# Reading a nanobody interface on a single-strand binding protein

The nanobody covers a surface made mostly of β-strands, where aromatic and aliphatic side chains lie among charged and polar ones. The target is a Flavobacteriaceae protein of the single-strand binding family, possibly just one domain of it.

Target sequence: MESIFISGNIGSDADVKQKSQDQFLIRFSLAATKKWIDPETGEQDSRTNWYTVFKRTKKHPQKLIDLLKKGHKVLVVGEPSYNVNTYGSGVKVEVLVNAKNIELQTFDKSDNSVSNNQNSGTDDDDLPF

Starting nanobody: QVQLQESGGGLVQAGGSLRLSCAASGNTLFIIADGWYRQAPGKERELVAGINFPGDIKYADSVKGRFTISRDNAKNTVYLQMNSLKPEDTAVYYCAVKNVDYPGSLVNYIYWGQGTQVTVSS

Predicted starting complex, target first:
């Protein structure tokens, strides 16, 4: 078993495509940003790693899609898959994530966050996230 | 089974411009990356420009500042705007896409176009 944990912000509203009558695949981008002070210049610097996250459901996941909006902070736990690209002498690795769990993270922990975690509109796929 | 239709190639004078298009159709559940590659006679195929789903873009050093890759997700189409063309840009240009499927786990497949000739005369 392989798992990756990514805390970050959603880069674009999630979209969904139906693969079959009982299979939907959700996709969104996830930005994990690290910030630091550059020791050479003394100025603030940052690096953002981008991930492509997929989640499978048996029913159309409208409540989950409504929660997965650009800018929302989430914790994703899932299985990584790697996509390697080359650019002349350079290499870029893209990480795809098959999400097992998606947890909405909010600073003020409003009632909306609690209600959203229940996700009662999804039949067989009423999962804890 | 993804089908790629390339267009926009041709003959152009040095300093001119061309716009290549690559439309993807068929089983395109989710395209996670698009790229333009080129191969000149007697040379290895090289990546010219790539764009991924989050919008991260990379260019070969030889085309930076002259070429621009973009994508229209609604049309499943990727474009390569080629400006300030040089004779050295003469090659067959191929589009490639990586598509994701989920037969039981995440898998990805790469698909290639048949290529379009770009010829830049001096």
């Amino acid at each position: 078993m392989e798992s990756i944990f990514i805390s970050g912000n959603i880069g674009s509203d999630a979209d969904v495509k139906q693969k079959s009558q009982d299979q939907f695949l959700i996709r969104f981008s996830l930005a994990a940003t690290k910030k630091w002070i550059d020791p050479e210049t003394g100025e603030q610097d940052s690096r953002t790693n981008w991930y492509t996250v997929f989640k499978r459901t048996k029913k159309h996941p409208q409540k989950l899609i409504d929660l997965l909006k650009k800018g929302h902070k989430v914790l994703v736990v899932g299985e990584p898959s790697y996509n390697v690209n080359t650019y002349g002498s350079g290499v870029k690795v893209e990480v795809l994530v098959n999400a097992k769990n998606i947890e909405l993270q909010t600073f003020d922990k409003s009632d909306n966050s609690v209600s959203n975690n229940q996700n009662s509109g999804t039949d067989d796929d009423d999962l804890p996230f | 089974q993804v089908q790629l239709q390339e267009s926009g190639g041709g003959l152009v004078q040095a300093g001119g411009s061309l716009r290549l298009s690559c439309a993807a159709s068929g089983n395109t559940l989710f395209i996670i990356a698009d790229g333009w590659y080129r191969q000149a006679p007697g040379k290895e195929r090289e990546l010219v420009a790539g764009i991924n789903f989050p919008g991260d873009i990379k260019y070969a050093d030889s085309v930076k500042g002259r070429f621009t890759i973009s994508r229209d997700n609604a049309k499943n189409t990727v474009y390569l705007q080629m400006n300030s063309l040089k004779p050295e840009d003469t090659a067959v240009y191929y589009c490639a896409v990586k598509n994701v499927d989920y037969p039981g786990s995440l898998v990805n497949y790469i698909y290639w176009g048949q290529g379009t000739q770009v010829t830049v005369s001096s």

All structures, and all verdicts on binding, are computed rather than measured. Each variant is built on and compared with the template, the best design so far. Numbering runs sequentially along each chain, not by an antibody scheme. Substitutions are always in the nanobody.

## Phe30→Asp + Asp101→Tyr

Q: Phe30 in CDR1 rests on target Val16, Lys17, Leu25, Arg27 and Phe54, while Asp101 in CDR3 pairs with target Lys19. Is Phe30→Asp + Asp101→Tyr likely to harm binding?

A: Yes, it is likely harmful. Asp30 takes over the Lys19 salt bridge, Tyr101 finds no stable partner, and the nanobody shifts, drawing its Ile32 and Val100 off target Phe54. A salt bridge probably cannot replace so much nonpolar contact, though neither substitution is tested alone.

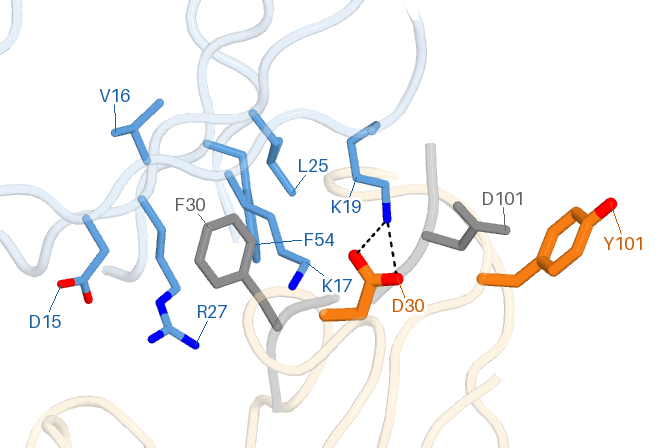
Phe30→Asp + Asp101→Tyr near target Lys17, Lys19, Arg27 and Phe54, with old side chains gray, new ones orange and target residues blue. The close-ups each come from a single predicted structure, whose polar contacts are dashed; the discussion ignores those that don't recur across predictions.

## Leu106→Ile

Q: Leu106 in CDR3 lies against target Phe54 and Asn98. What happens to binding in the Leu106→Ile variant?

A: It likely stays put, and the template is unchanged. Ile106 only grazes target Ser81, but nanobody Pro103 settles onto target Leu25 and Phe54, which may compensate.

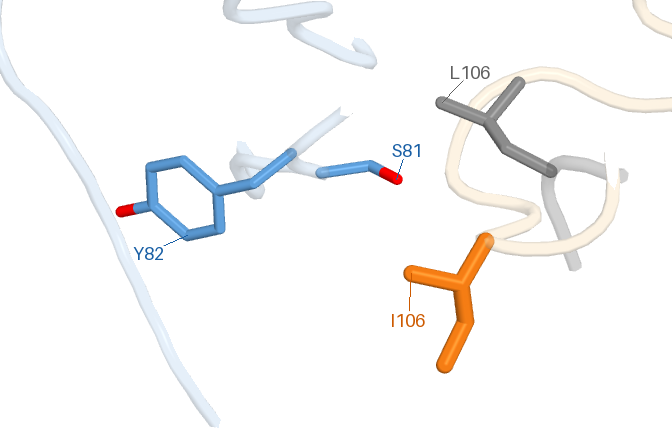
Leu106→Ile near target Ser81 and Tyr82, with the old binder overlaid on the new pose.

## Asn108→Thr

Q: Asn108 in CDR3 brushes target Asn83 and Leu96. Does the Asn108→Thr variant gain or lose affinity?

A: It gains predicted affinity and becomes the template. Thr108 hydrogen-bonds to Asn83, perhaps because its shorter, branched side chain holds a polar group in a better position.

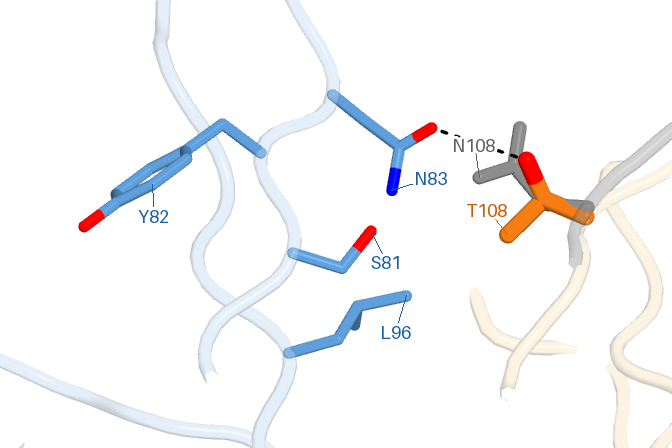
Asn108→Thr beside target Ser81, Tyr82, Asn83 and Leu96.

## Phe30→Tyr + Phe53→Lys + Lys58→Asn

Q: Phe30 covers the target patch around Leu25. In CDR2, Phe53 sits on target Arg27, Phe28, Ser29 and Thr52, and Lys58 on target Tyr87. Can Phe30→Tyr + Phe53→Lys + Lys58→Asn be regarded as beneficial?

A: No, it is predicted to be detrimental. The nanobody adopts a different pose, in which none of the new residues holds a contact. Lysine may be unwelcome beside the positive Arg27, but the substitutions cannot be separated here.

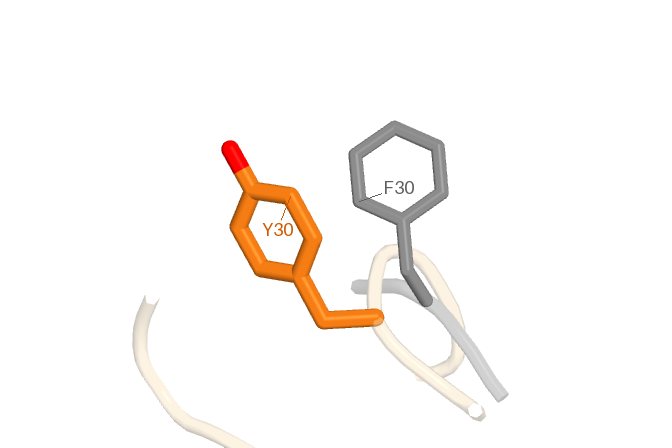
Phe30→Tyr, with the old binder overlaid on the new pose and no target residue near enough to draw.

## Phe30→Lys + Phe53→Trp + Leu106→Met

Q: Phe30 and Phe53 both touch target Arg27, and Leu106 meets target Phe54, Leu96 and Asn98. Is Phe30→Lys + Phe53→Trp + Leu106→Met likely to harm binding?

A: Yes, likely very harmful. No reliable docking emerges, so contacts cannot explain the result. Added charge at 30 and added bulk at 53 are both plausible causes.

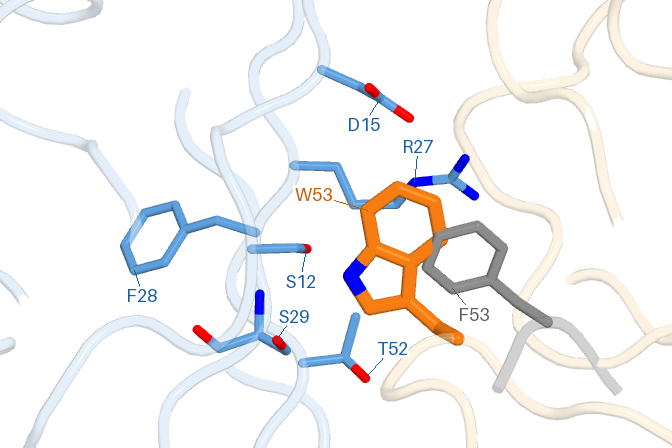
Phe53→Trp near target Arg27, Phe28, Ser29 and Thr52.

## Pro54→Gly

Q: Pro54 in CDR2 nestles against target Ser29 and Trp50. What happens to binding in the Pro54→Gly variant?

A: It likely falls sharply, and the complex cannot be modelled with confidence. Glycine offers Trp50 no side chain and probably loosens a loop that proline stiffens.

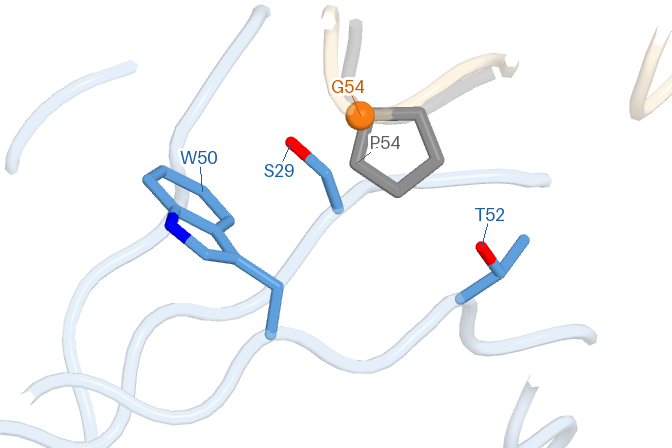
Pro54→Gly beside target Ser29, Trp50 and Thr52.

## Asp56→Gly

Q: Asp56 in CDR2 forms a salt bridge with target Lys92. Does the Asp56→Gly variant gain or lose affinity?

A: It loses predicted affinity. Gly56 merely skims target Leu127, and nanobody Thr28 loses its backbone hydrogen bond to target Lys17. The missing charge pair is the simplest explanation.

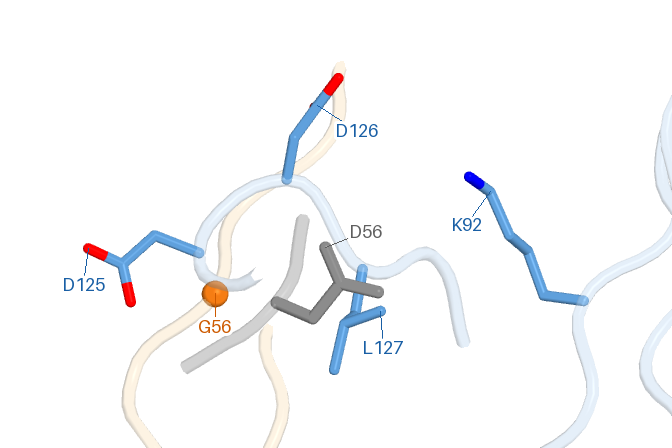
Asp56→Gly near target Lys92, Asp126 and Leu127.

## Leu29→Glu + Val100→Trp

Q: Leu29 in CDR1 leans on target Lys19, and Val100 in CDR3 on target Phe54. Can Leu29→Glu + Val100→Trp be regarded as beneficial?

A: No, it is predicted to be severely detrimental, leaving no trustworthy pose. Tryptophan may be too large for valine's space, though the glutamate could also be responsible.

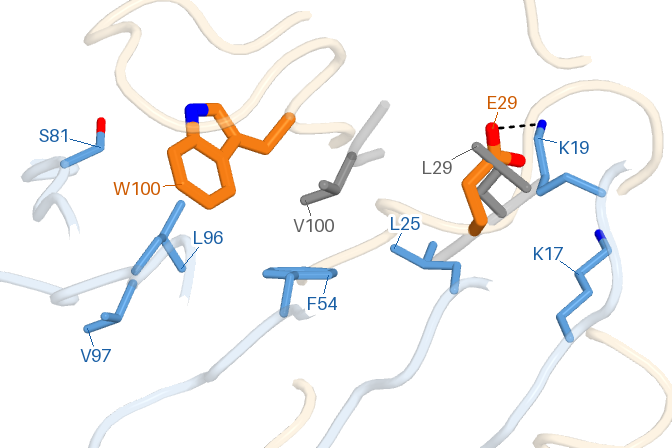
Leu29→Glu + Val100→Trp near target Lys19, Leu25, Phe54 and Leu96.

## Phe30→Tyr + Phe53→Lys

Q: Phe30 reaches target Val16 and Leu25, and Phe53 reaches target Ser29 and Thr52. With Lys58 retained, is Phe30→Tyr + Phe53→Lys likely to harm binding?

A: Yes, likely very harmful. The nanobody again docks differently, with neither new residue engaged. The predicted damage therefore does not require Lys58→Asn, and at least one phenylalanine appears important.

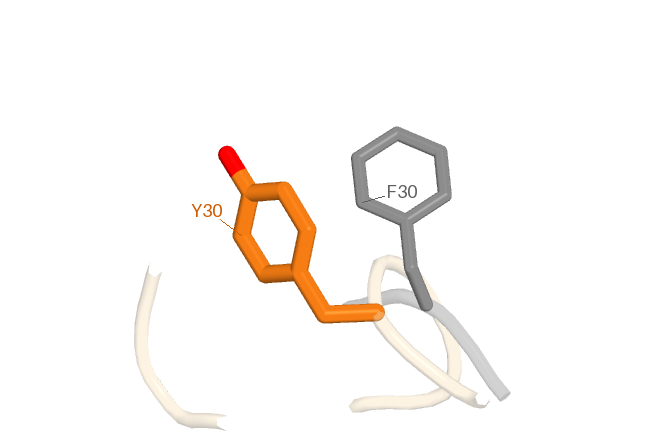
Phe30→Tyr, with the old binder superposed on the new pose and no target residue within drawing range.

## Pro54→Arg + Pro103→Leu

Q: Pro54 contacts target Ser29 and Trp50, while Pro103 in CDR3 just reaches target Lys19. What happens to binding in the Pro54→Arg + Pro103→Leu variant?

A: It likely goes down. Arg54 keeps proline's partners and adds a salt bridge to target Asp126, while Leu103 has no lasting contact. The pose shifts and nanobody Ile32 leaves target Phe54 and Leu96, a loss that may outweigh the new charge pair.

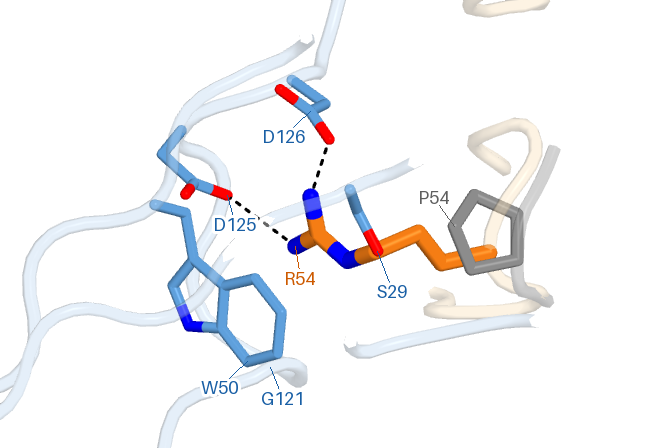
Pro54→Arg near target Ser29, Trp50 and Asp126, with the old binder overlaid on the new pose.

## Thr28→Tyr

Q: Thr28 in CDR1 makes a backbone hydrogen bond to target Lys17. Does the Thr28→Tyr variant gain or lose affinity?

A: It gains predicted affinity and is the new template. The contacts do not explain why: Tyr28 has no consistent partner, and CDR3 even gives up some contact with the target.

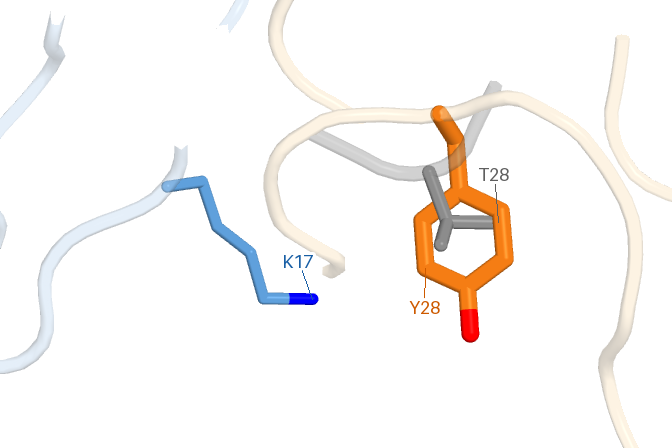
Thr28→Tyr beside target Lys17.

## Ala33→Val + Pro103→Tyr

Q: Ala33 in CDR1 is at the edge of contact with target Glu94, as Pro103 is with target Lys19. Can Ala33→Val + Pro103→Tyr be regarded as beneficial?

A: Yes, it is predicted to be beneficial, and both carry forward. In a shifted pose, Val33 presses on Glu94, while Tyr103 lies against target Arg56 and makes a backbone hydrogen bond to target Asn98. The larger side chains plausibly fill gaps, offsetting the loss of the salt bridge from nanobody Asp101 to Lys19.

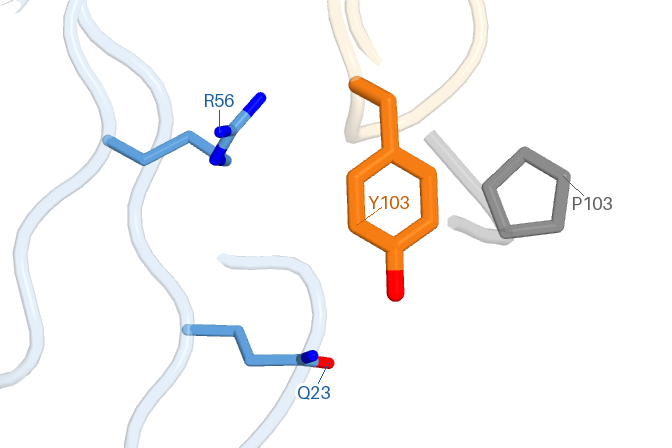
Pro103→Tyr near target Gln23 and Arg56, with the old binder overlaid on the new pose.

## Gly50→Leu + Asp101→Tyr + Gly104→Arg

Q: Gly50 in CDR2 has no regular partner. Asp101 now grazes target Leu25, and Gly104 in CDR3 grazes target Phe54, Leu96 and Asn98. Is Gly50→Leu + Asp101→Tyr + Gly104→Arg likely to harm binding?

A: No, it is likely beneficial, and all three enter the template. Leu50 fits against target Asn85 and Lys92, while Tyr101 only brushes target Lys19 and Arg104 stays free. The pose shifts, bringing nanobody Tyr28 onto target Lys17 and Lys19. Either new patch of contact could help, and no single substitution can be credited.

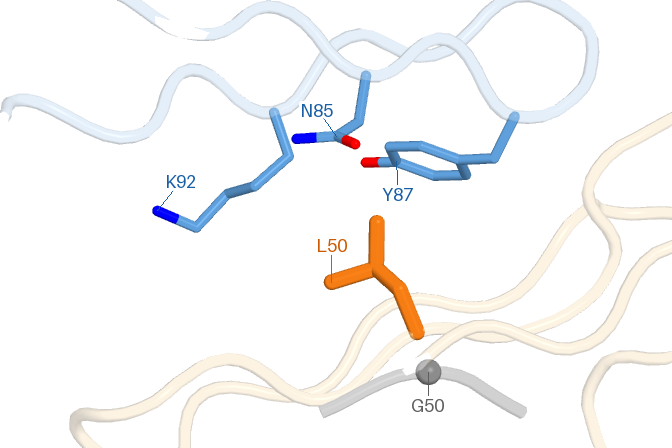
Gly50→Leu near target Asn85, Tyr87 and Lys92.

## Ile31→Glu + Val100→Met + Thr108→Ser

Q: Ile31 in CDR1 hydrogen-bonds through its backbone to target Arg27, Val100 rests on target Phe54, and Thr108 now only skims target Asn83 and Leu96. What happens to binding in the Ile31→Glu + Val100→Met + Thr108→Ser variant?

A: It likely drops steeply. Glu31 adds a salt bridge to Arg27 and Met100 extends to Leu96, but Ser108 disengages and nanobody Leu50 and Tyr103 lose interactions. The contacts hardly explain so large a fall; the three β-branched residues removed may help shape the loops.

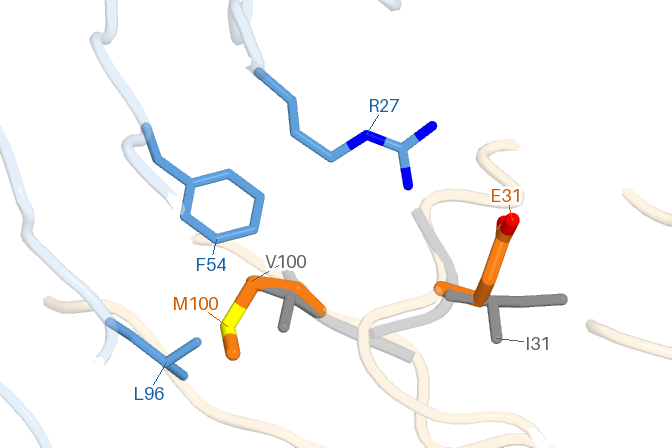
Val100→Met and Ile31→Glu near target Arg27, Phe54 and Leu96.

## Tyr102→Arg

Q: Tyr102 in CDR3 lies against target Leu25 and Arg56. Does the Tyr102→Arg variant gain or lose affinity?

A: It loses a great deal of predicted affinity. Arg102 finds no partner, and nanobody Tyr28 comes off target Lys17 and Lys19. A positive side chain is probably repelled by Arg56, whereas a ring can pack there.

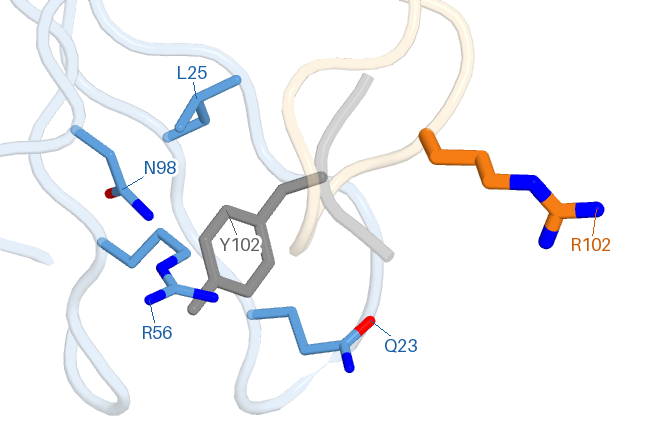
Tyr102→Arg near target Gln23, Leu25, Arg56 and Asn98.

## Tyr103→Phe

Q: Tyr103 now touches and hydrogen-bonds to target Lys19. Can Tyr103→Phe be regarded as beneficial?

A: No, it is predicted to be inconsequential, and the template keeps tyrosine. Phe103 makes no sustained contact, suggesting that this Lys19 interaction contributes little.

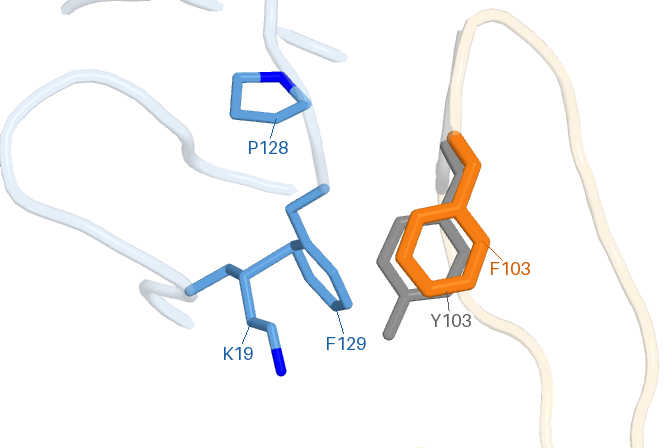
Tyr103→Phe near target Lys19, Pro128 and Phe129.

## Ile32→Asn

Q: Ile32 in CDR1 sits against target Phe54, Asn83 and Leu96. Is Ile32→Asn likely to harm binding?

A: Yes, likely very harmful. Asn32 makes only glancing contact with target Arg27, Thr52, Phe54 and Leu96, and nanobody Leu50 leaves target Lys92. An amide probably pays to shed water at this greasy spot and gains little in return.

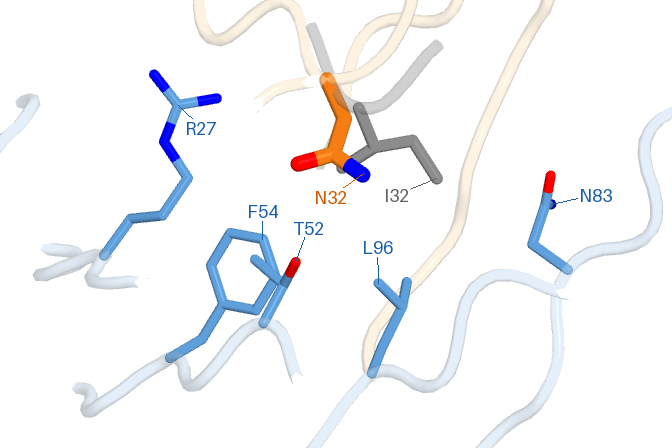
Ile32→Asn among target Arg27, Thr52, Phe54, Asn83 and Leu96.

## Phe53→Gly

Q: Phe53 spans target Arg27, Phe28, Ser29 and Thr52. What happens to binding in the Phe53→Gly variant?

A: It likely plummets, and no dependable pose is found. Removing the ring presumably leaves a hollow where CDR2 meets the strands.

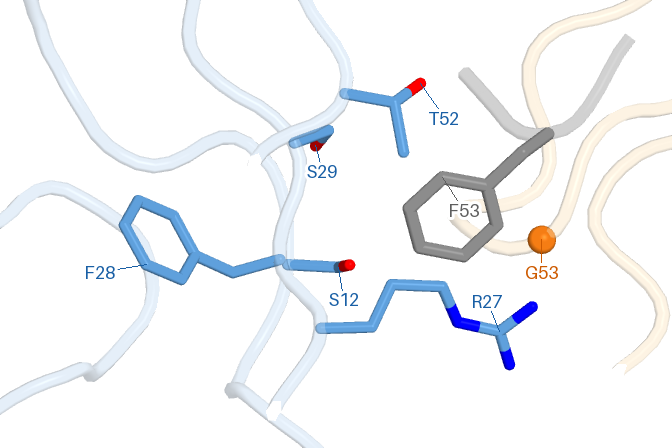
Phe53→Gly near target Arg27, Phe28, Ser29 and Thr52.

## What the target wants from a binder

The best design carries Thr28→Tyr + Ala33→Val + Gly50→Leu + Asp101→Tyr + Pro103→Tyr + Gly104→Arg + Asn108→Thr. It is predicted to bind far better than the starting nanobody, through a confidently modelled interface.

Final nanobody: QVQLQESGGGLVQAGGSLRLSCAASGNYLFIIVDGWYRQAPGKERELVALINFPGDIKYADSVKGRFTISRDNAKNTVYLQMNSLKPEDTAVYYCAVKNVYYYRSLVTYIYWGQGTQVTVSS

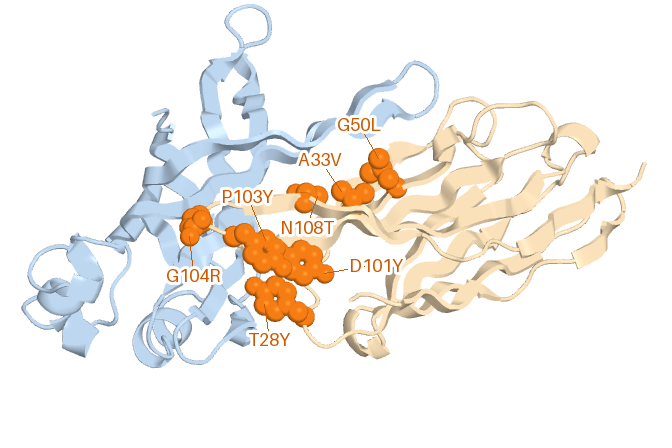
The final complex, with the target pale blue, the binder pale orange and side chains that differ from the start as orange spheres.

The predictions favor an aliphatic residue at nanobody position 32 over target Phe54 and Leu96, a phenyl ring at 53 beside target Arg27, proline at 54 against target Trp50, and an aromatic at 102 against target Leu25 and Arg56. They also favor keeping Phe30 and Val100 on target Phe54, although those two are changed only in combinations.

Among polar residues, the predictions favor an acid at 56 for target Lys92 and threonine over asparagine at 108. Nanobody Asn52 hydrogen-bonds to target Glu94, and Lys98 to target Asn83 and Asn85, but neither is tested. Larger side chains at 28, 33 and 50 accompany predicted gains, while 103 and 106 tolerate conservative swaps.

The predictions disfavor glycine at 53, 54 or 56, an amide at 32 and a positive charge at 102. They also warn against trading close packing for charge pairs: every variant whose substituted residue forms a new salt bridge is predicted to bind worse.